# A nanobody against an exosome protein from Nitrososphaerota

Target, an exosome protein from Nitrososphaerota: MPNHLQVTLEIITHATENEKLILQSIHEFFNIQEVEFSKQNLFGHFKNPILLSKVKLVKKNARDFVHKLVENIPKYQIEQLLNDIESHIDGSALFLRIGKQDILRKSITLQEKDVIRIKISTLVYRKNDVAKTYVNLLSPPASN

Starting nanobody, numbered sequentially like the target: EVQLVESGGGLVQAGGSLRLSCVASGIDIKDYYMAWYRQPPGNERDWVATIVRKFTRYADSVKGRFTVSRDNAKNTLYLQMNSLEPEDTATYYCWDYSSEIWGQGTLVTVSS

The predicted pose of the binder on its target:
Amino acid sequence: MPNHLQVTLEIITHATENEKLILQSIHEFFNIQEVEFSKQNLFGHFKNPILLSKVKLVKKNARDFVHKLVENIPKYQIEQLLNDIESHIDGSALFLRIGKQDILRKSITLQEKDVIRIKISTLVYRKNDVAKTYVNLLSPPASN
Amino acid sequence: EVQLVESGGGLVQAGGSLRLSCVASGIDIKDYYMAWYRQPPGNERDWVATIVRKFTRYADSVKGRFTVSRDNAKNTLYLQMNSLEPEDTATYYCWDYSSEIWGQGTLVTVSS
């Protein structure tokens, strides 16, 4: 397991959404307390109110988050992600998106719209090792 | 129907080499997440090696001695085993991640 693993979650909620339910679902799934999120009230392009919620996980908390994430994403999506890992990498970080509505239904699914944004990063000395590092992180061996 | 069929096992002296084959049918294994496992006599099944795309990973006990590869044209996964030791004695299984299908296994016996 990488020694410098870090995870950042970023959630934008609109005025019509129930932010508490989303954060409660995150707490139930990943054991991240609402108080751990920093929150910022902003206005979008059309001057609509939005709430930006962010949290950074390190060490054991980051490892636990990644294990829970990989354990619960559907296997066919993990395989698709592993086959196309480079398109999710920018610099030395891996970027994933999971559905807000899916987590409210107690599931974790990679999605393109209405998402929680996830940045996973670790120390990688060689640029050529970045893809291998994240493939190894996301592809644990099956247990007996 | 998905099937994985291992072959290439047998009796070999310590220090020797074997190449195991896993022929897949009902799926195209190109680029997919596949693995080799082994079950020593009287023990649980242990992970040996994983391949996804060009990326490979090995259990510490086999690093430097075993190599996993695949031939997409033959839809076949390979395990090249070199410098074999008596503790490598096991039934070796091929496994596909997404279907969770196992092969029937091929027995490797390494004599001292």

All structures and binding effects here are computed rather than measured.

## The CDR2 aromatic and nearby loops

The first step is F55->Q, in the binder's CDR2, where the phenyl ring rests against target A131, K132 and V135. The predicted verdict is much worse binding. No reliable complex emerges, suggesting that a polar amide suits this largely nonpolar helical patch poorly.

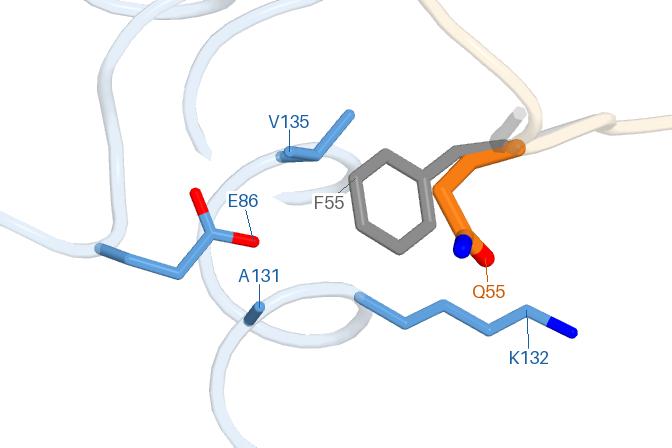
F55->Q laid onto the earlier pose near target A131, K132 and V135, with the old side chain gray, the new one orange and target residues blue. In every panel, a dashed line is a polar contact in that particular model; the text counts only contacts that most of the models share.

F55->L + S98->G replaces the same ring along with a CDR3 serine that grazes target E79. With both in place, the binder is expected to bind far less well, and its position becomes uncertain. Leucine may not match the ring's shape, or glycine may loosen the loop.

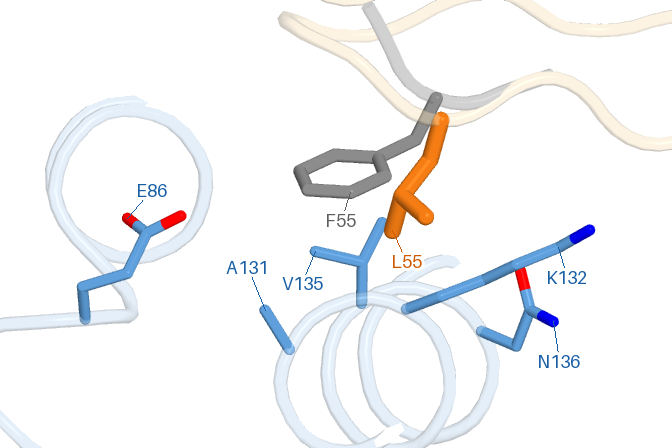
F55->L laid onto the earlier pose near target A131, K132 and V135.

Y32->F + S98->D alters a CDR1 tyrosine lying against target E79 and the serine that skirts it. When these swaps are introduced, the modelled complex is much weaker, with no dependable arrangement. Repulsion between the new aspartate and that glutamate is a plausible, though untested, cause.

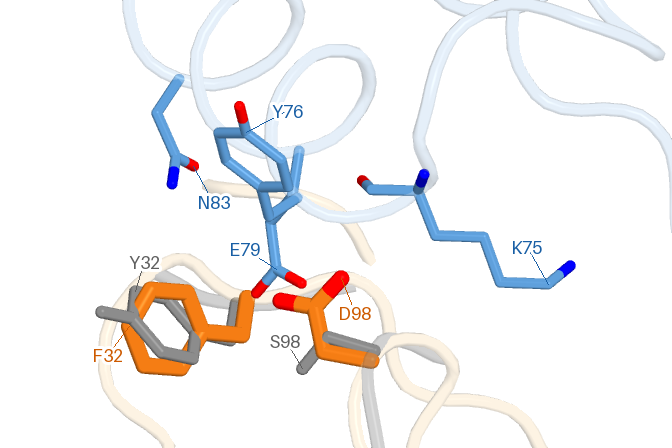
Y32->F + S98->D laid onto the earlier pose near target K75, Y76 and E79.

## The target's C-terminal loop and adjoining helices

Y33->F + F55->M changes the CDR2 ring and a CDR1 tyrosine that hydrogen-bonds to the backbone of target S139 and P140. Predicted binding worsens sharply, and the binder cannot be placed reliably. Either the missing hydroxyl or the exchange of a rigid ring for flexible methionine could be responsible.

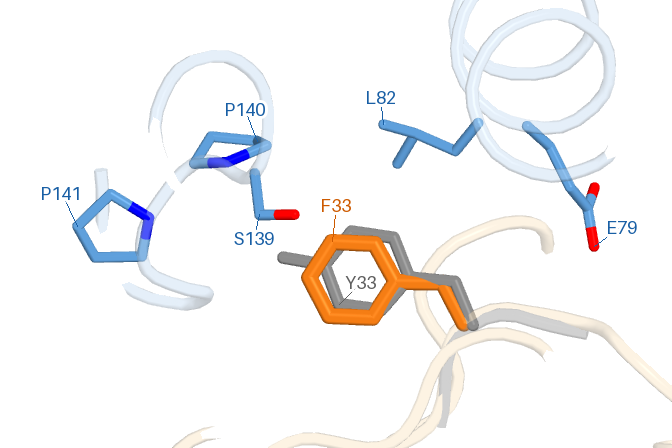
Y33->F beside target S139, P140 and P141.

R57->G removes a CDR2 side chain that hydrogen-bonds to the backbone of target N136 and S139. This binder is expected to bind far worse and has no well-defined placement. Glycine has nothing with which to reach those carbonyls, so an anchor is probably lost.

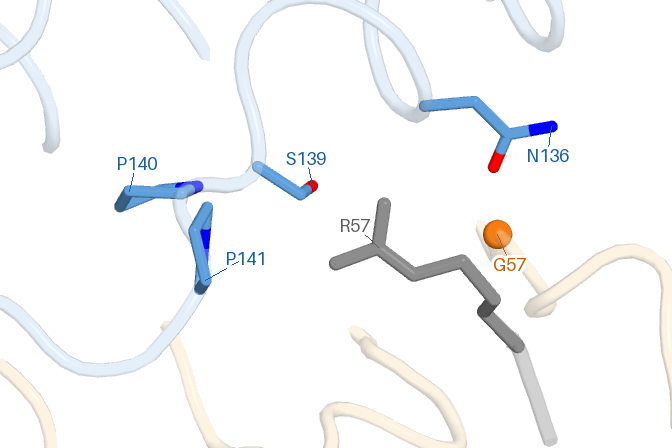
R57->G near target N136, S139, P140 and P141.

R57->P exchanges the same backbone-binding arginine for proline. The computed complex is much weaker, its geometry unresolved. Proline donates no hydrogen bonds and restricts the main chain, but its shared outcome with glycine points to the missing arginine.

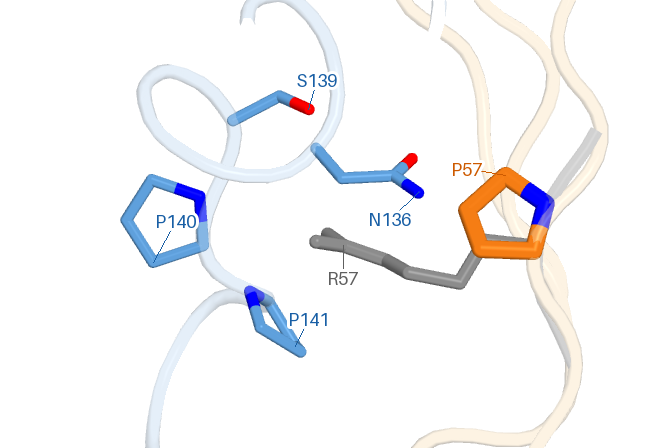
R57->P laid onto the earlier pose near target N136, S139, P140 and P141.

Y33->L + S98->L replaces the tyrosine bonded to target S139 and P140 and the serine at the fringe of target E79. Predicted binding improves greatly, and the pair is carried forward in the current lead. Binder L33 nestles against target S139 and P140 while its backbone bonds to E79, and binder L98 covers target K75 and Y76. Elsewhere, binder D31 engages target N83 and binder T50 bonds to the backbone of target P140, while binder Y37 stops packing against target A142. Better nonpolar fit probably reseats the binder, though neither leucine can be credited alone.

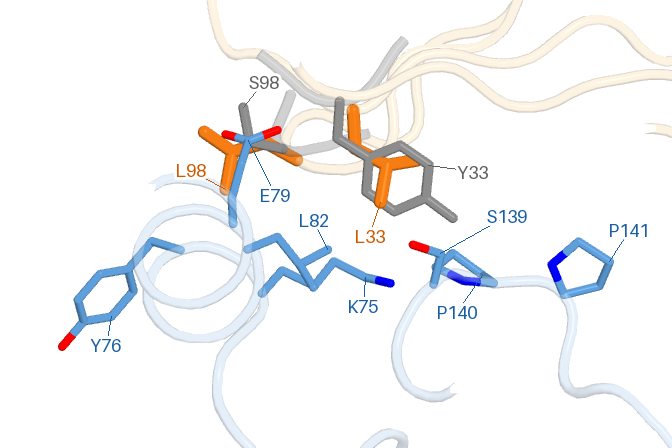
Y33->L + S98->L among target K75, Y76, E79, S139 and P140.

L33->F + Y97->M changes the leucine on target S139 and P140 and a CDR3 tyrosine touching target K75, I78 and P140. The binder is expected to bind much worse than the current lead. Both new residues keep the old contacts, with binder F33 also reaching target L82 and binder M97 reaching target E79. However, binder D31, T50 and V52 lose interactions with target N83, P140 and L82, respectively. The bulkier ring may displace its neighbors, or methionine may support the interface less well than tyrosine.

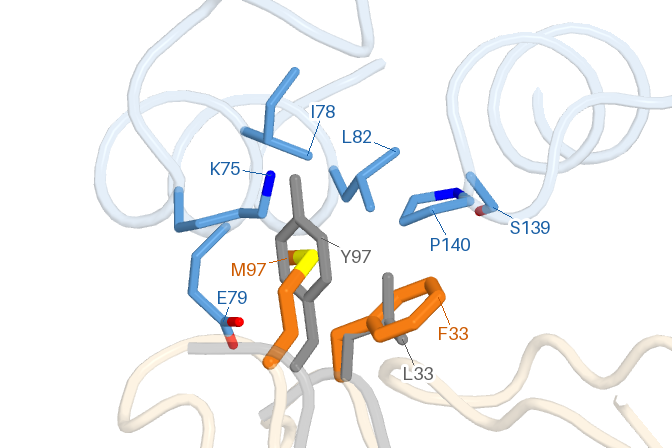
L33->F + Y97->M among target K75, I78, L82, S139 and P140.

V52->P replaces a CDR2 valine that sits against target L82. The modelled complex is far weaker, and no trustworthy binding mode is found. Although similar in size, proline lacks a backbone NH and may distort the loop carrying binder R53 and F55.

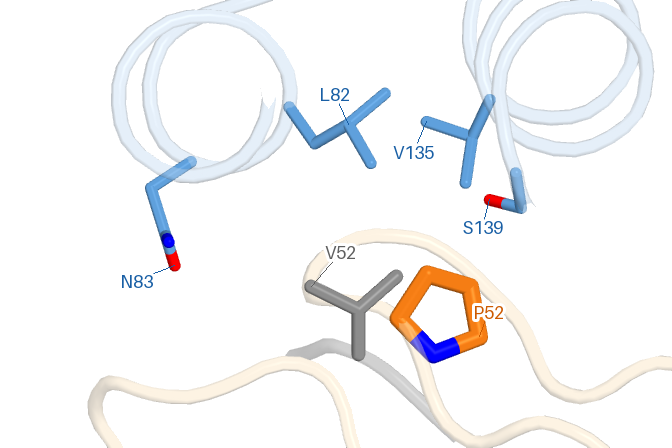
V52->P laid onto the earlier pose near target L82, N83 and V135.

## The rim and the CDR2 contacts

D31->R + E100->D changes a CDR1 aspartate that meets target N83 through packing and a backbone hydrogen bond, plus a CDR3 glutamate resting on target K75. The predicted verdict is better binding, and both swaps join the current lead. Binder R31 preserves the interactions with target N83, while the shorter D100 only brushes target K75, to which binder Y97 gains a backbone hydrogen bond. That bond may help, as may positive charge facing an acidic stretch of helix, but the two swaps are not separated.

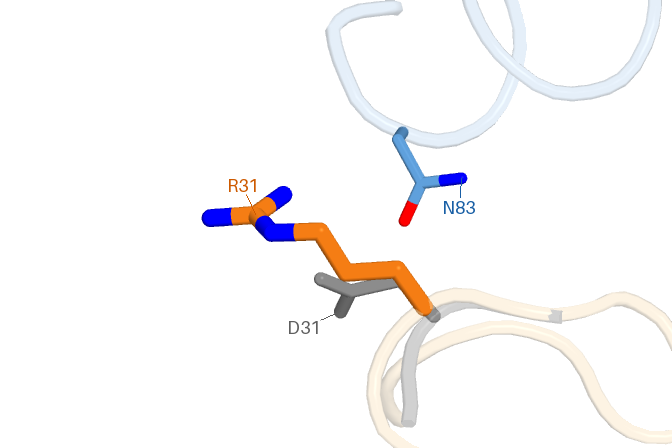
D31->R beside target N83.

R57->Q shortens the arginine that, in the current lead, lies against target N136 and bonds to the backbone of S139, P140 and P141. The binder is expected to bind worse. Glutamine still touches target N136 but loses the hydrogen bonds, and binder R31 no longer packs against target N83. A polar group alone apparently cannot replace arginine's reach and charged tip.

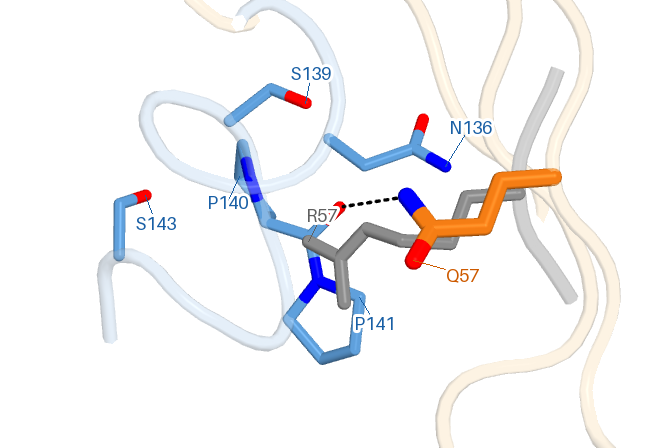
R57->Q near target N136, S139, P140 and P141.

T56->I alters a CDR2 threonine only marginally in touch with target K132 and N136. The computed complex is about as tight as before, and the swap is not kept. Isoleucine makes no lasting contact, so its extra nonpolar surface probably has nothing to cover.

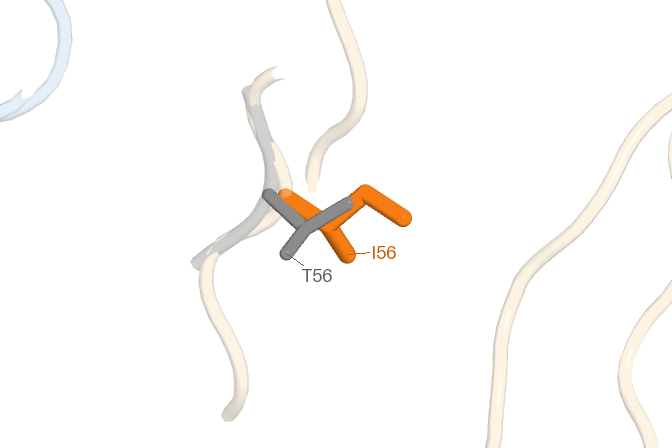
T56->I, with no target residue close enough to be drawn.

V52->I + D100->F enlarges both the valine against target L82 and the aspartate at the edge of target K75. Predicted binding worsens greatly, leaving no convincing complex. Isoleucine might crowd a snug site, or phenylalanine might remove useful negative charge near the lysine.

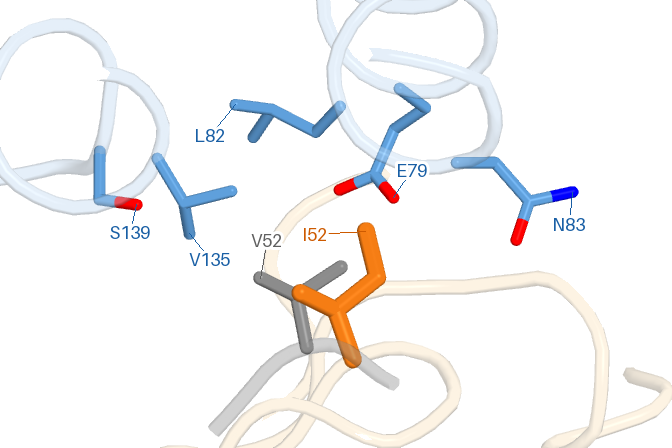
V52->I near target L82, N83 and V135.

F55->E + R57->L replaces the ring on target A131, K132 and V135 and the arginine bonded to the target's C-terminal loop. The binder is expected to bind far worse, and its orientation is undetermined. Both swaps seem mismatched, putting charge on a largely nonpolar patch and hydrocarbon beside backbone carbonyls.

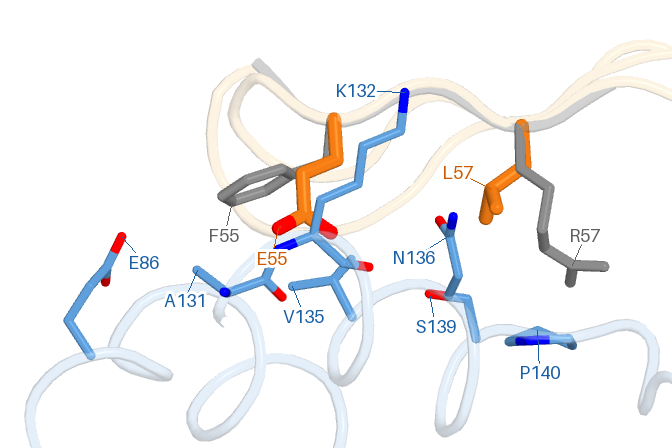
F55->E + R57->L laid onto the earlier pose near target K132, V135, N136 and S139.

## The helix bearing target K75 and E79

Y32->F + L98->I modifies the tyrosine against target E79 and the leucine over target K75 and Y76. The modelled complex is essentially no different in strength, so the current lead stands. Both retain their contacts, and binder I98 also reaches target E79. The tyrosine hydroxyl appears dispensable here, which casts more suspicion on aspartate in the earlier Y32->F + S98->D step.

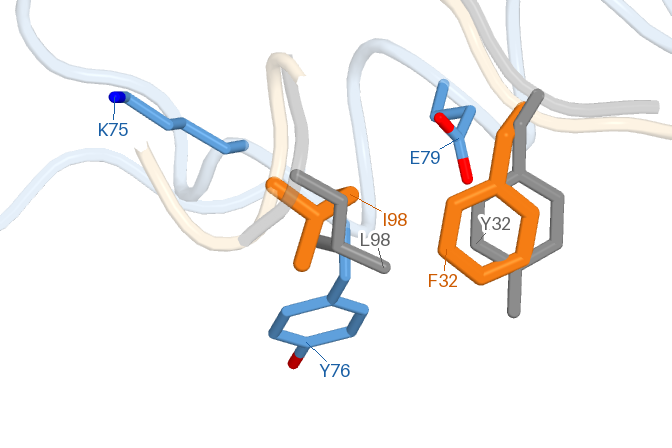
Y32->F + L98->I beside target K75, Y76 and E79.

Y32->F + Y97->K again changes the tyrosine on target E79, now with the one that spans target K75, I78 and P140. The predicted verdict is much worse binding, without a credible docked structure. Since the preceding step tolerates F32, the lysine is the likelier cause: it brings positive charge near target K75 and removes a ring from a nonpolar site.

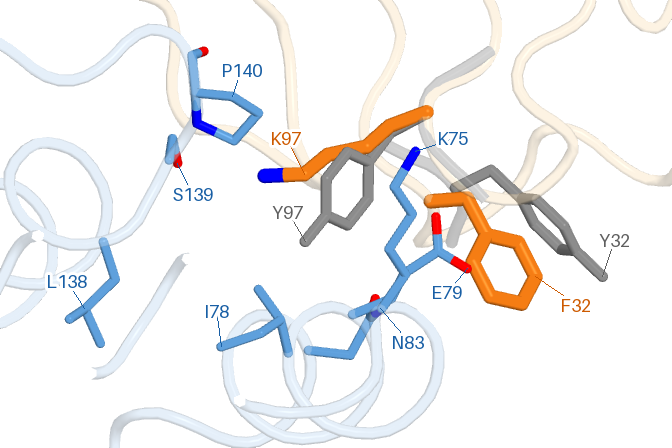
Y32->F + Y97->K laid onto the earlier pose near target K75, I78, E79 and P140.

Y32->K, on its own, replaces the ring lying against target E79. The binder is expected to bind better, and the swap is kept. Binder K32 forms a salt bridge with that glutamate, which probably suits the carboxylate better than aromatic packing does, especially with the binder's acidic D96 nearby.

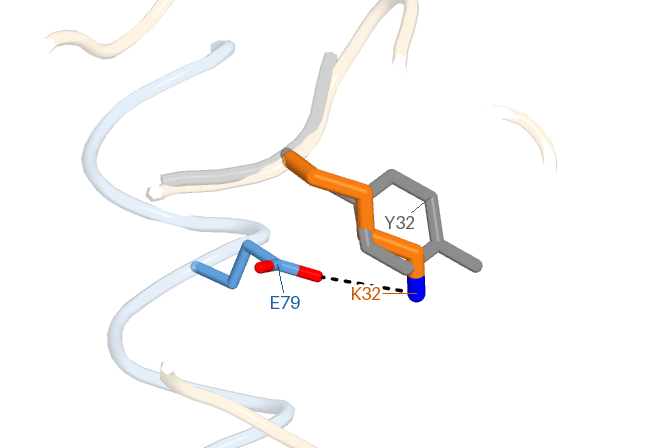
Y32->K beside target E79.

## What the target asks of a binder

The best design carries D31->R + Y32->K + Y33->L + S98->L + E100->D and is predicted to bind far better than the start, with a confidently modelled interface.

Final nanobody: EVQLVESGGGLVQAGGSLRLSCVASGIDIKRKLMAWYRQPPGNERDWVATIVRKFTRYADSVKGRFTVSRDNAKNTLYLQMNSLEPEDTATYYCWDYLSDIWGQGTLVTVSS

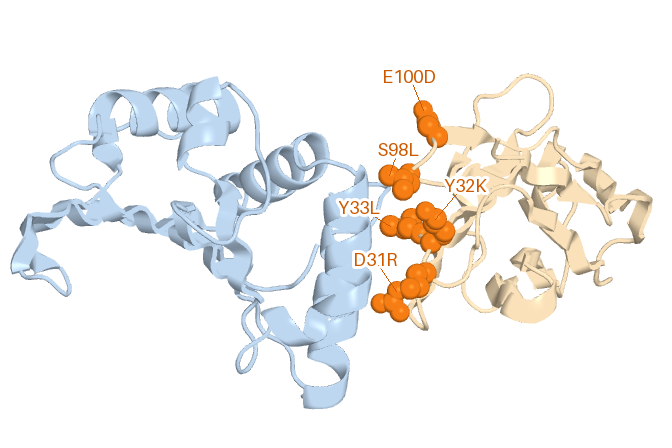
The whole final complex, with the target pale blue, the binder pale orange and side chains that differ from the start as orange spheres.

The predictions favor keeping the binder's CDR2 anchors: valine at 52 against target L82, phenylalanine at 55 on target A131, K132 and V135, and arginine at 57 for the backbone of target S139 to P141. They also favor nonpolar cover, with leucine at binder 33 on target S139 and P140, tyrosine at 97 across target K75, I78 and P140, and leucine or isoleucine at 98 over target K75 and Y76. Much of this evidence comes from paired swaps.

The acidic part of the target helix appears to want positive partners. Binder K32 pairs with target E79, the unvaried binder R53 pairs with target E86, and binder R31, favored together with D100, lies against target N83.

The predictions argue against proline at binder 52, polar residues at 55 and any tested replacement at 57. More tentatively, they disfavor phenylalanine at 33, lysine at 97, acid at 98 and added bulk at 52 or 100.